# Side-chain swaps in a nanobody against an archaeal PIN domain

The starting design was a 119-residue nanobody modelled against a PIN domain-containing protein from a Candidatus Woesearchaeota archaeon.

Target sequence: MNYFFDTYALIELIEGNEQYKKYFSETVITLRDNLAEMYYFLLKTYGEKKALFYCEKFSRIVVDFPLSAISKAMLFRYANKKKKLSYIDSFGYTYALEHDLAFVTGDRAFKGMKNVEIVR

Starting nanobody: QVQLVESGGGLVQAGGSLRLSCAASGYSVDDLDTGWYRQAPGKERELVAGIDALVGITYYADSVKGRFTISRDNAKNTVYLQMNSLKPEDTAVYYCAAFTLGESREAYWGQGTQVTVSS

In silico complex, binder last:
Amino acid sequence: MNYFFDTYALIELIEGNEQYKKYFSETVITLRDNLAEMYYFLLKTYGEKKALFYCEKFSRIVVDFPLSAISKAMLFRYANKKKKLSYIDSFGYTYALEHDLAFVTGDRAFKGMKNVEIVR
Amino acid sequence: QVQLVESGGGLVQAGGSLRLSCAASGYSVDDLDTGWYRQAPGKERELVAGIDALVGITYYADSVKGRFTISRDNAKNTVYLQMNSLKPEDTAVYYCAAFTLGESREAYWGQGTQVTVSS
Repeated sequence: MNYFFDTYALIELIEGNEQYKKYFSETVITLRDNLAEMYYFLLKTYGEKKALFYCEKFSRIVVDFPLSAISKAMLFRYANKKKKLSYIDSFGYTYALEHDLAFVTGDRAFKGMKNVEIVR
Repeated sequence: QVQLVESGGGLVQAGGSLRLSCAASGYSVDDLDTGWYRQAPGKERELVAGIDALVGITYYADSVKGRFTISRDNAKNTVYLQMNSLKPEDTAVYYCAAFTLGESREAYWGQGTQVTVSS
């Protein structure tokens, strides 16, 4: 199974959450926007040195989000407006769904959605 | 292309120790998910220990926690498995594995090294 990690999942992996052991040897990808969000969190929490280090490492698993996918992502966000989903999570989830990936997140707003794994 | 060469296997008495080495070429081990798998006769290959490329966190099978330690030496491009307090149940062929990152993920396997633990 191939997996899409949202920003929460990336941070939990960095912080050593044992629940993420099961993804060892599995294919994991994310989007550039998730990396940017991760970088900002790491910058605020741990400083620039750690943020730069992990941004460089995680750049190896970034995939391109095509312009043609914007409408589907934004329609999804609009349809789920009450869940207050971020732009970035809407990009990540719809990308994952389009590519038959499991969307890995800690956000319970995704509970019950297709192809979602909630890992806290 | 990644090439992996295991060494350090052999025959050891229960309670003893062995250190397995996996020398890698063609890729930096710092950029690979790397690990040790084992396969005993009549059983499926199982993950014993791993180090992920992204954060360097180690993972262990429950059966070896506290007894086995995985490490890597980036300067020597080598991954190690220190196996202590060995049990007959640890008898298996041990394989070094490496996985490239991202969407084009590829798996590479060594030829395996036999570990035999006598009672």

All structures and binding effects described here were computed, and none was tested experimentally. Residues are numbered sequentially along each chain, without an antibody numbering scheme, and swaps always refer to the binder.

In CDR2, binder L54 and V55 lay against a helical patch formed by target L13, I14, Y54, K57, F58 and I61. CDR1 aspartates made salt bridges to target K57 and R60, while binder D33, L47 and Y59 surrounded target F24. CDR3 reached target E26, T27, R60 and V63.

## 1. L101G

Binder L101, in CDR3, rested against target R60. Against the starting design, L101G was predicted to make a much poorer binder. No reliable complex emerged. Glycine probably both removed cover from the arginine's aliphatic stem and loosened the loop.

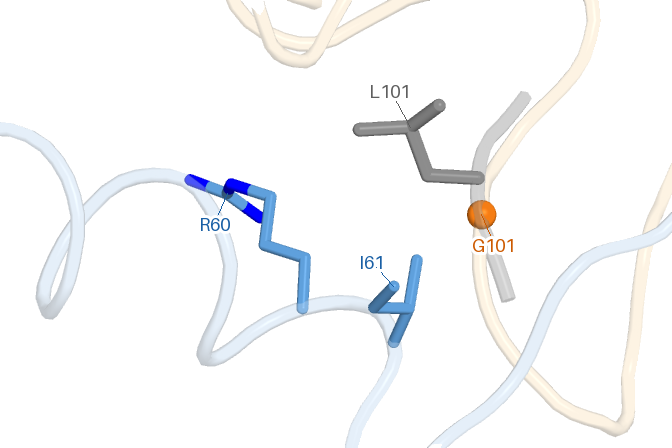
L101G near target R60 and I61, with the old side chain gray, the new one orange and target residues blue. Throughout, dashed lines are the polar contacts of just the one model drawn; some don't hold up in repeat predictions, and the text doesn't count them.

## 2. G35S+G50F

Binder G35 (CDR1) and G50 (CDR2) only grazed target F24. Predicted affinity after the pair of swaps was reduced. F50 met target F24 and S25, and S35 made no consistent contact. Binder I57 gained F24, but binder D33 and L47 lost it, suggesting that added bulk displaced existing packing.

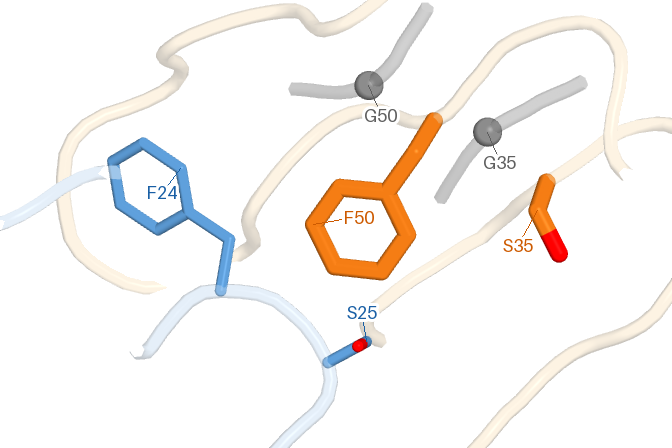
G50F and G35S beside target F24 and S25.

## 3. D33L+Y59S

Binder D33 (CDR1) lay against target F24, and binder Y59 (CDR2) against target K21 and F24. With the starting design as the baseline, D33L+Y59S lowered computed affinity. The model could not place this candidate with confidence. Losing a polar group or a broad aromatic surface beside F24 could each have been responsible.

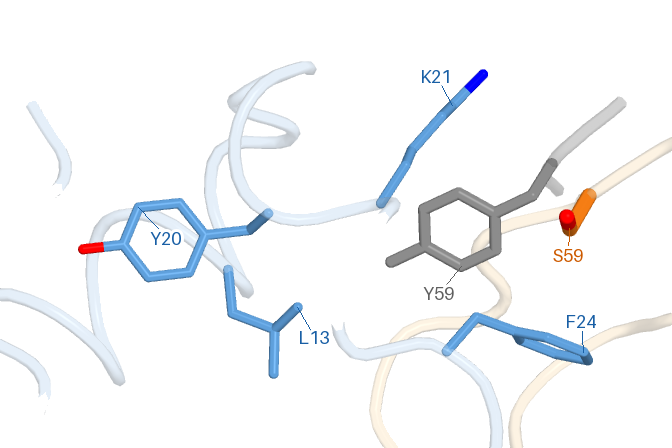
Y59S with target L13, Y20, K21 and F24.

## 4. T34V

Binder T34, in CDR1, had only marginal contact with target F24. The T34V candidate was predicted to bind more tightly than the starting design and became the current lead.

V34 remained just as peripheral. Binder Y59 lost target F24, the backbone hydrogen bond from binder Y60 to target K21 disappeared, and binder K65 moved away from that like-charged lysine. These contacts did not clearly explain the gain. Replacing a hydroxyl with a methyl may have improved the nanobody's internal packing.

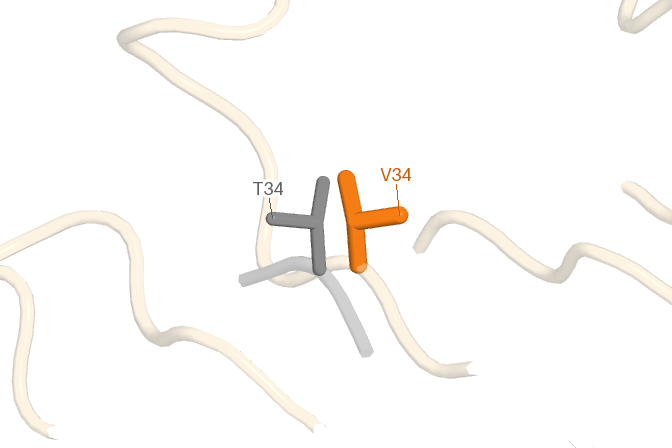
T34V, with no target residue near enough to be drawn.

## 5. L54D

Binder L54, in CDR2, sat against target F58 and I61. Against the current lead, L54D was predicted to give a far poorer binder. No dependable pose was found, plausibly because a carboxylate is costly to bury against hydrophobic side chains.

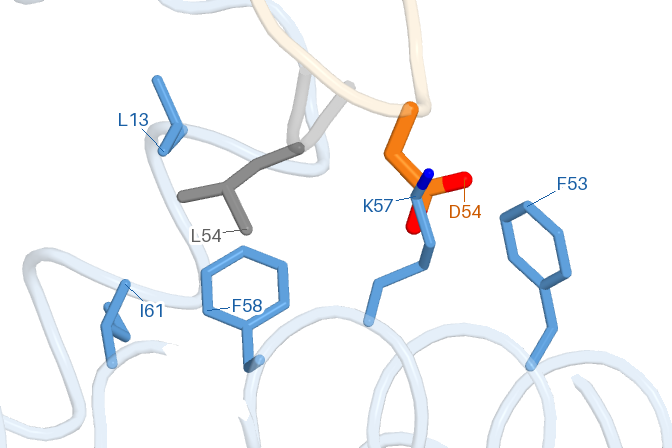
L54D, overlaid on the earlier pose, with target K57, F58 and I61.

## 6. I51V+L54P

In CDR2, binder I51 brushed target F24, while binder L54 covered target F58 and I61. Modelled affinity after I51V+L54P fell sharply, and the docking was uncertain. Proline shortens the side chain and constrains the backbone, but this pair could not separate its effect from that of V51.

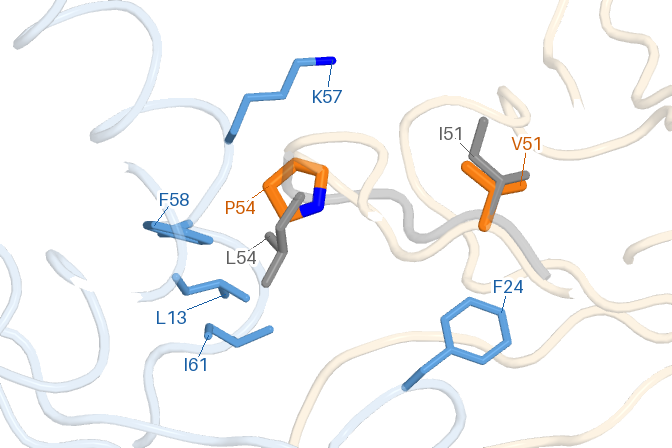
L54P and I51V with target F24, F58 and I61.

## 7. I57V+L101F

Binder I57 (CDR2) contacted target K21, and binder L101 contacted target R60. Relative to the current lead, I57V+L101F greatly lowered predicted affinity, with no trustworthy complex to inspect. The aromatic ring was the larger change and may have fitted poorly beside R60, although neither swap was isolated.

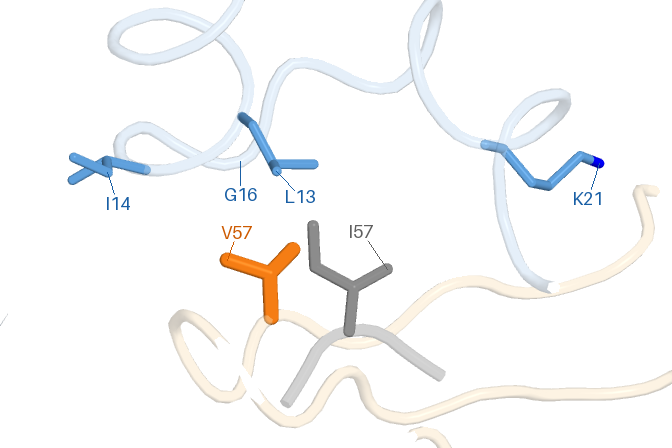
I57V near target L13, I14, G16 and K21.

## 8. L54P

This candidate changed only binder L54, the partner of target F58 and I61. It was predicted to bind far less tightly than the current lead, again without a settled pose. Proline alone therefore sufficed for a large loss, presumably through missing hydrophobic contact or a distorted CDR2.

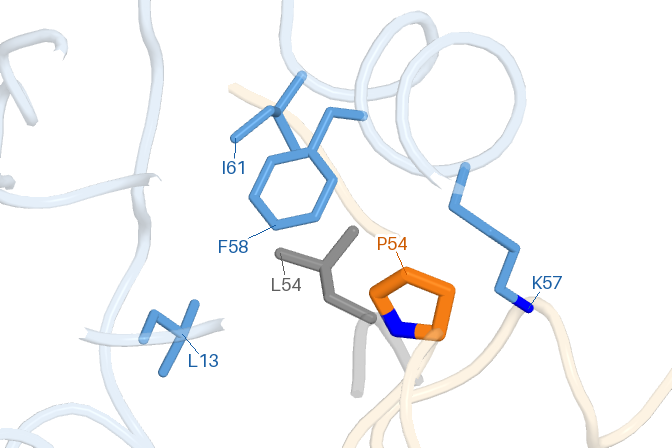
L54P, overlaid on the earlier pose, with target K57, F58 and I61.

## 9. D31N+G50N+L54F

Binder D31 formed a salt bridge with target R60, binder G50 skimmed target F24, and binder L54 lay on target F58 and I61. Against the current lead, these swaps were expected to leave a much poorer binder. Its placement was unresolved. Neutralizing the aspartate, filling the space beside F24 or enlarging the leucine could each have contributed.

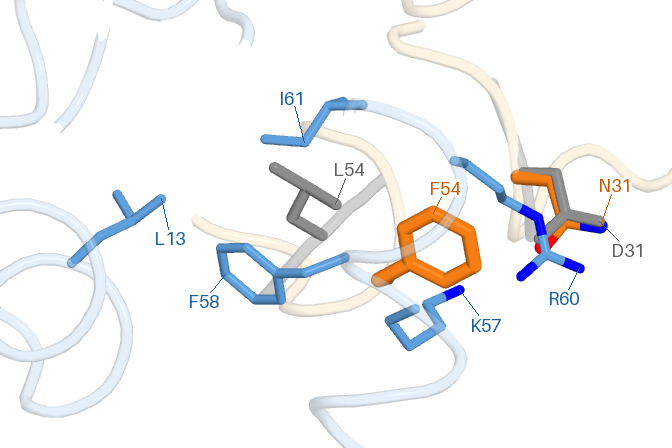
L54F and D31N, overlaid on the earlier pose, with target F58, R60 and I61.

## 10. E103P+R105H

In CDR3, binder E103 touched target V63, and binder R105 lay along target E26 and T27. Predicted affinity after E103P+R105H improved, and both swaps entered the current lead.

P103 contacted target I29 as well as V63. H105 hydrogen-bonded to target T27 and the backbone of target S25, and binder D33 and F99 also engaged S25. Proline plausibly suited the nonpolar patch while histidine satisfied nearby polar groups, though their separate contributions were unknown.

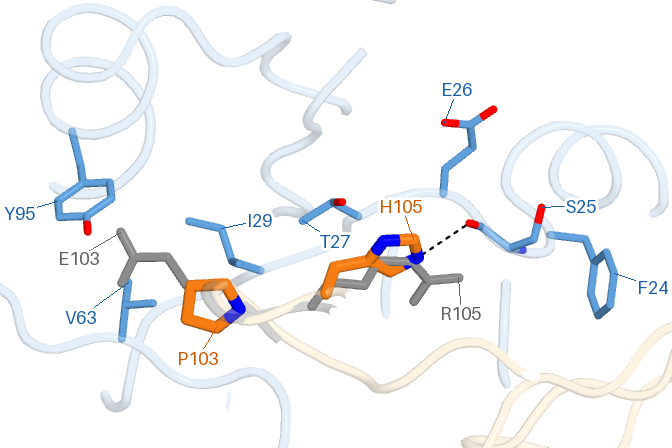
R105H and E103P with target S25, E26, T27, I29 and V63.

## 11. D33G+I51L+Y59L

Binder D33 touched target F24 and hydrogen-bonded to the target S25 backbone, binder I51 grazed F24, and binder Y59 leaned on target K21. With the current lead as the baseline, the swaps lowered computed affinity substantially.

G33 kept no stable contact, L51 stayed marginal, and L59 met both K21 and F24. Binder A53 lost a backbone hydrogen bond to target K57. The added nonpolar contact apparently could not offset the lost polar ones.

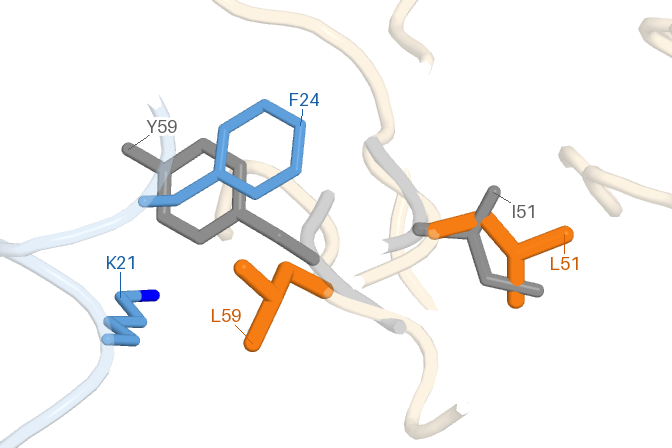
Y59L and I51L with target K21 and F24.

## 12. D31R+D33Y+Y59R

Binder D31 paired with target R60, binder D33 engaged target F24 and S25, and binder Y59 adjoined target K21. This candidate was predicted to bind much less tightly than the current lead and yielded no convincing complex. Arginines facing R60 and K21 probably brought repulsion, and tyrosine may have crowded F24.

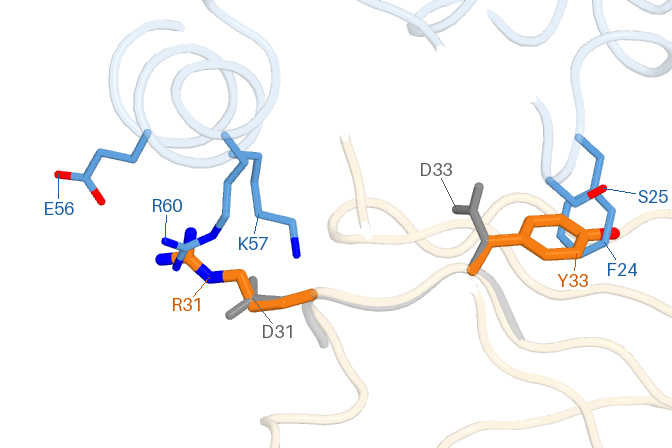
D31R and D33Y, overlaid on the earlier pose, with target F24, S25, K57 and R60.

## 13. D33N+V55T+I57V

Binder D33 hydrogen-bonded to the target S25 backbone, and binder V55 nestled among target L13, I14, Y54 and F58. Binder I57 now only skirted target L13 and G16. Against the current lead, the three swaps were predicted to make a better binder, and all were carried forward.

N33 hydrogen-bonded to the target F24 backbone, T55 kept L13, I14 and F58, and V57 settled against G16. Binder K65 gained a salt bridge to target E18 and binder Y60 regained its hydrogen bond to target K21, while binder D30 lost its backbone bond to target K57. These conservative changes may have let the nanobody reseat slightly, but none could be credited alone.

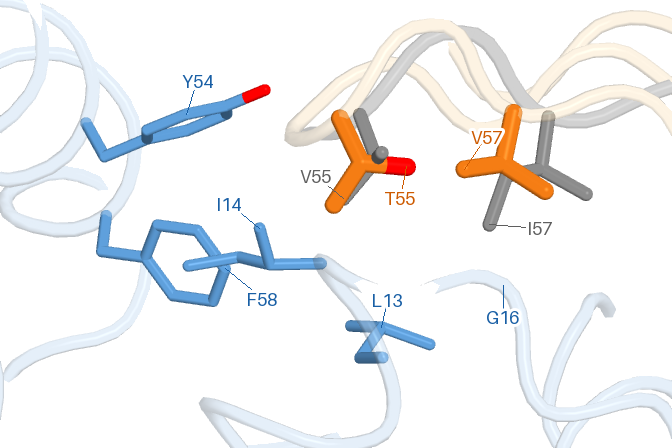
V55T and I57V with target L13, I14, G16, Y54 and F58.

## 14. T55P+V57A

Binder T55 contacted target L13, I14 and F58, and binder V57 contacted target G16. Modelled affinity after T55P+V57A was strongly reduced. P55 met target Y54 instead, A57 scarcely reached the target, and binder L101 lost target R60. Extra CDR1 contacts with target K57 and R60 apparently did not make up for the vacated hydrophobic patch.

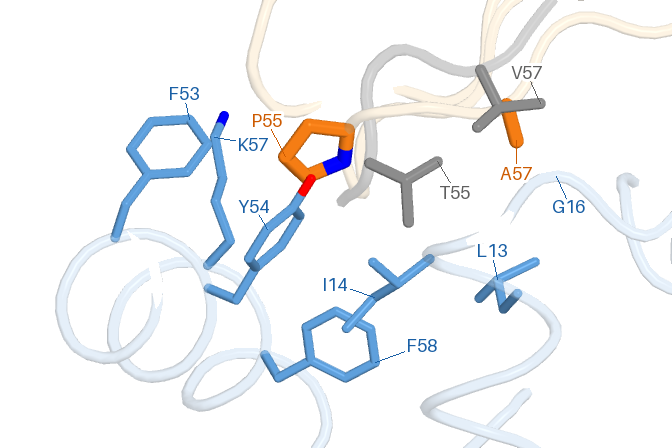
T55P and V57A with target L13, I14, G16, Y54 and F58.

## 15. V34H

Binder V34 lay at the fringe of target F24. Relative to the current lead, V34H lowered predicted affinity by a wide margin. H34 was equally peripheral. Binder D30 lost its salt bridge to target K57, although binder D31 gained a backbone hydrogen bond to target R60. The cause may have been indirect, with a bulky polar ring disturbing the packing beneath CDR1.

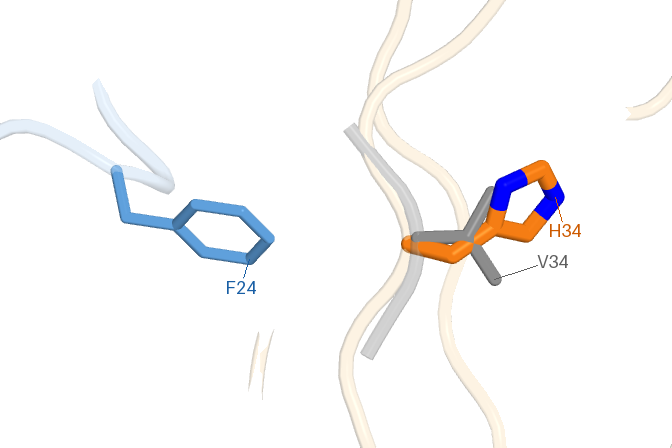
V34H near target F24.

## 16. D52M+T55E

In CDR2, binder D52 lightly touched target L13 and F24, while binder T55 sat against target L13, I14 and F58. The D52M+T55E candidate was predicted to bind less tightly than the current lead.

M52 made fuller contact with L13 and F24, but E55 shifted to target F53 and formed a backbone hydrogen bond with target Y54. Binder L54, V57 and L101 lost target I61, G16 and R60, respectively. The glutamate may have avoided the hydrophobic patch and pulled the loop out of position.

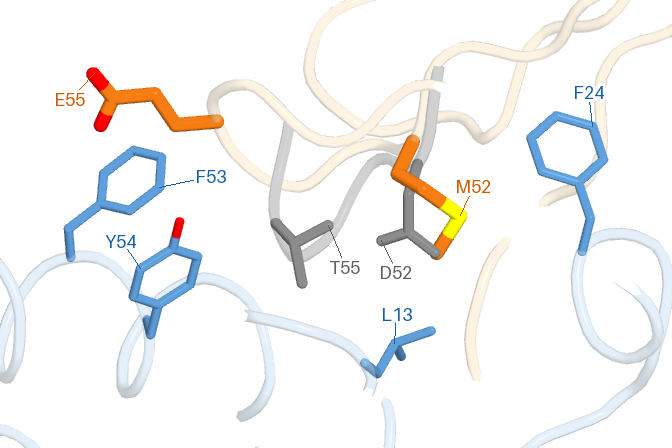
T55E and D52M, with the old binder overlaid on the new pose, near target L13, F24, F53 and Y54.

## 17. V34Q+L54E+P103K

Binder V34 bordered target F24, binder L54 lay against target K57, F58 and I61, and binder P103 covered target I29 and V63. Against the current lead, this combination was expected to be a far poorer binder. No pose could be assigned reliably. Each swap made a nonpolar position polar or charged, and E54 probably faced the same burial cost as the earlier aspartate.

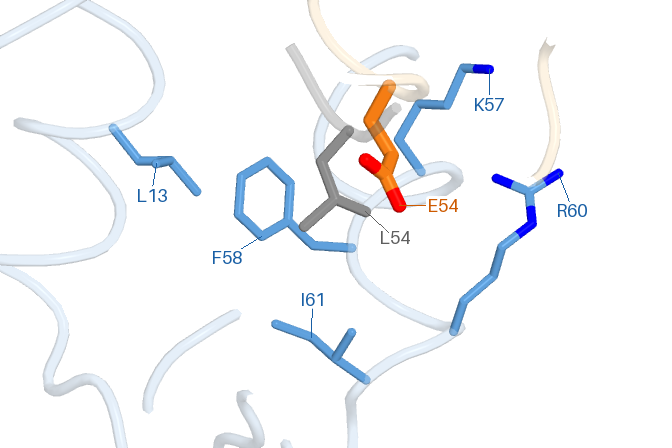
L54E, overlaid on the earlier pose, with target K57, F58 and I61.

## 18. V34T+D52E+Y59N

Binder V34 and D52 both grazed target F24, and binder Y59 spanned target E18 and K21. Computed affinity after these swaps was reduced.

T34 stayed peripheral, E52 contacted F24, and N59 kept only K21. Binder D30 lost its salt bridge to target K57, and binder D62 approached the like-charged E18. Undoing the favorable T34V swap probably contributed, as may the loss of the tyrosine ring.

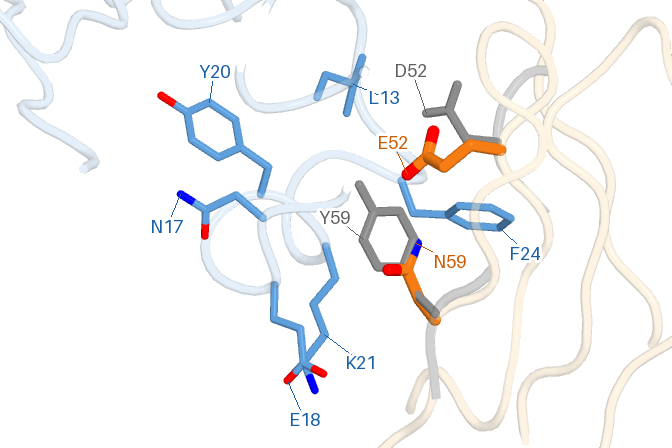
Y59N and D52E with target E18, K21 and F24.

## The final design and what the target favors

The best design was candidate 13, which carried D33N, T34V, V55T, I57V, E103P and R105H. It had a confidently modelled interface and was predicted to bind far better than the starting design.

Final sequence: QVQLVESGGGLVQAGGSLRLSCAASGYSVDDLNVGWYRQAPGKERELVAGIDALTGVTYYADSVKGRFTISRDNAKNTVYLQMNSLKPEDTAVYYCAAFTLGPSHEAYWGQGTQVTVSS

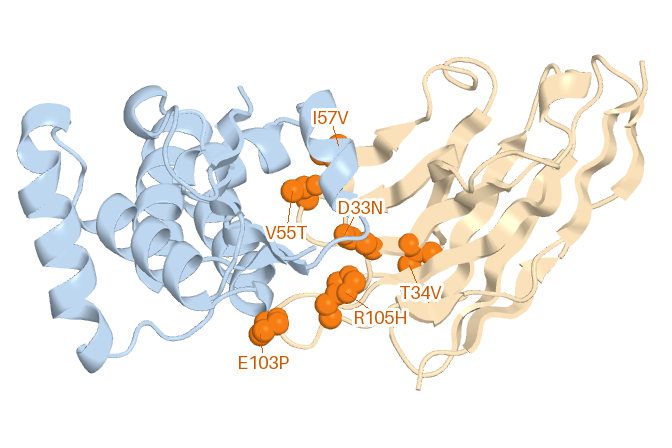
The final complex, with the target pale blue, the binder pale orange and side chains that differ from the start as orange spheres.

The predictions favored leucine at binder position 54 against target F58 and I61, with a small branched residue at binder 55 against target L13, I14 and F58. Every candidate with an acid or proline at either position fared worse. In CDR3, they favored keeping L101 beside target R60 and pairing P103, over target I29 and V63, with H105 along target S25 to T27. Among the residues tried at binder 34, valine was preferred despite minimal target contact.

Around these positions, the models favored binder D30 and D31 opposite target K57 and R60, a small hydrogen-bonding residue at binder 33 beside target F24, and binder Y59 across target E18 and K21. This evidence came from combined swaps and retained contacts, so it was less certain. The predictions argued against crowding target F24, placing positive charge opposite the target's basic residues, and burying charge in its hydrophobic patch.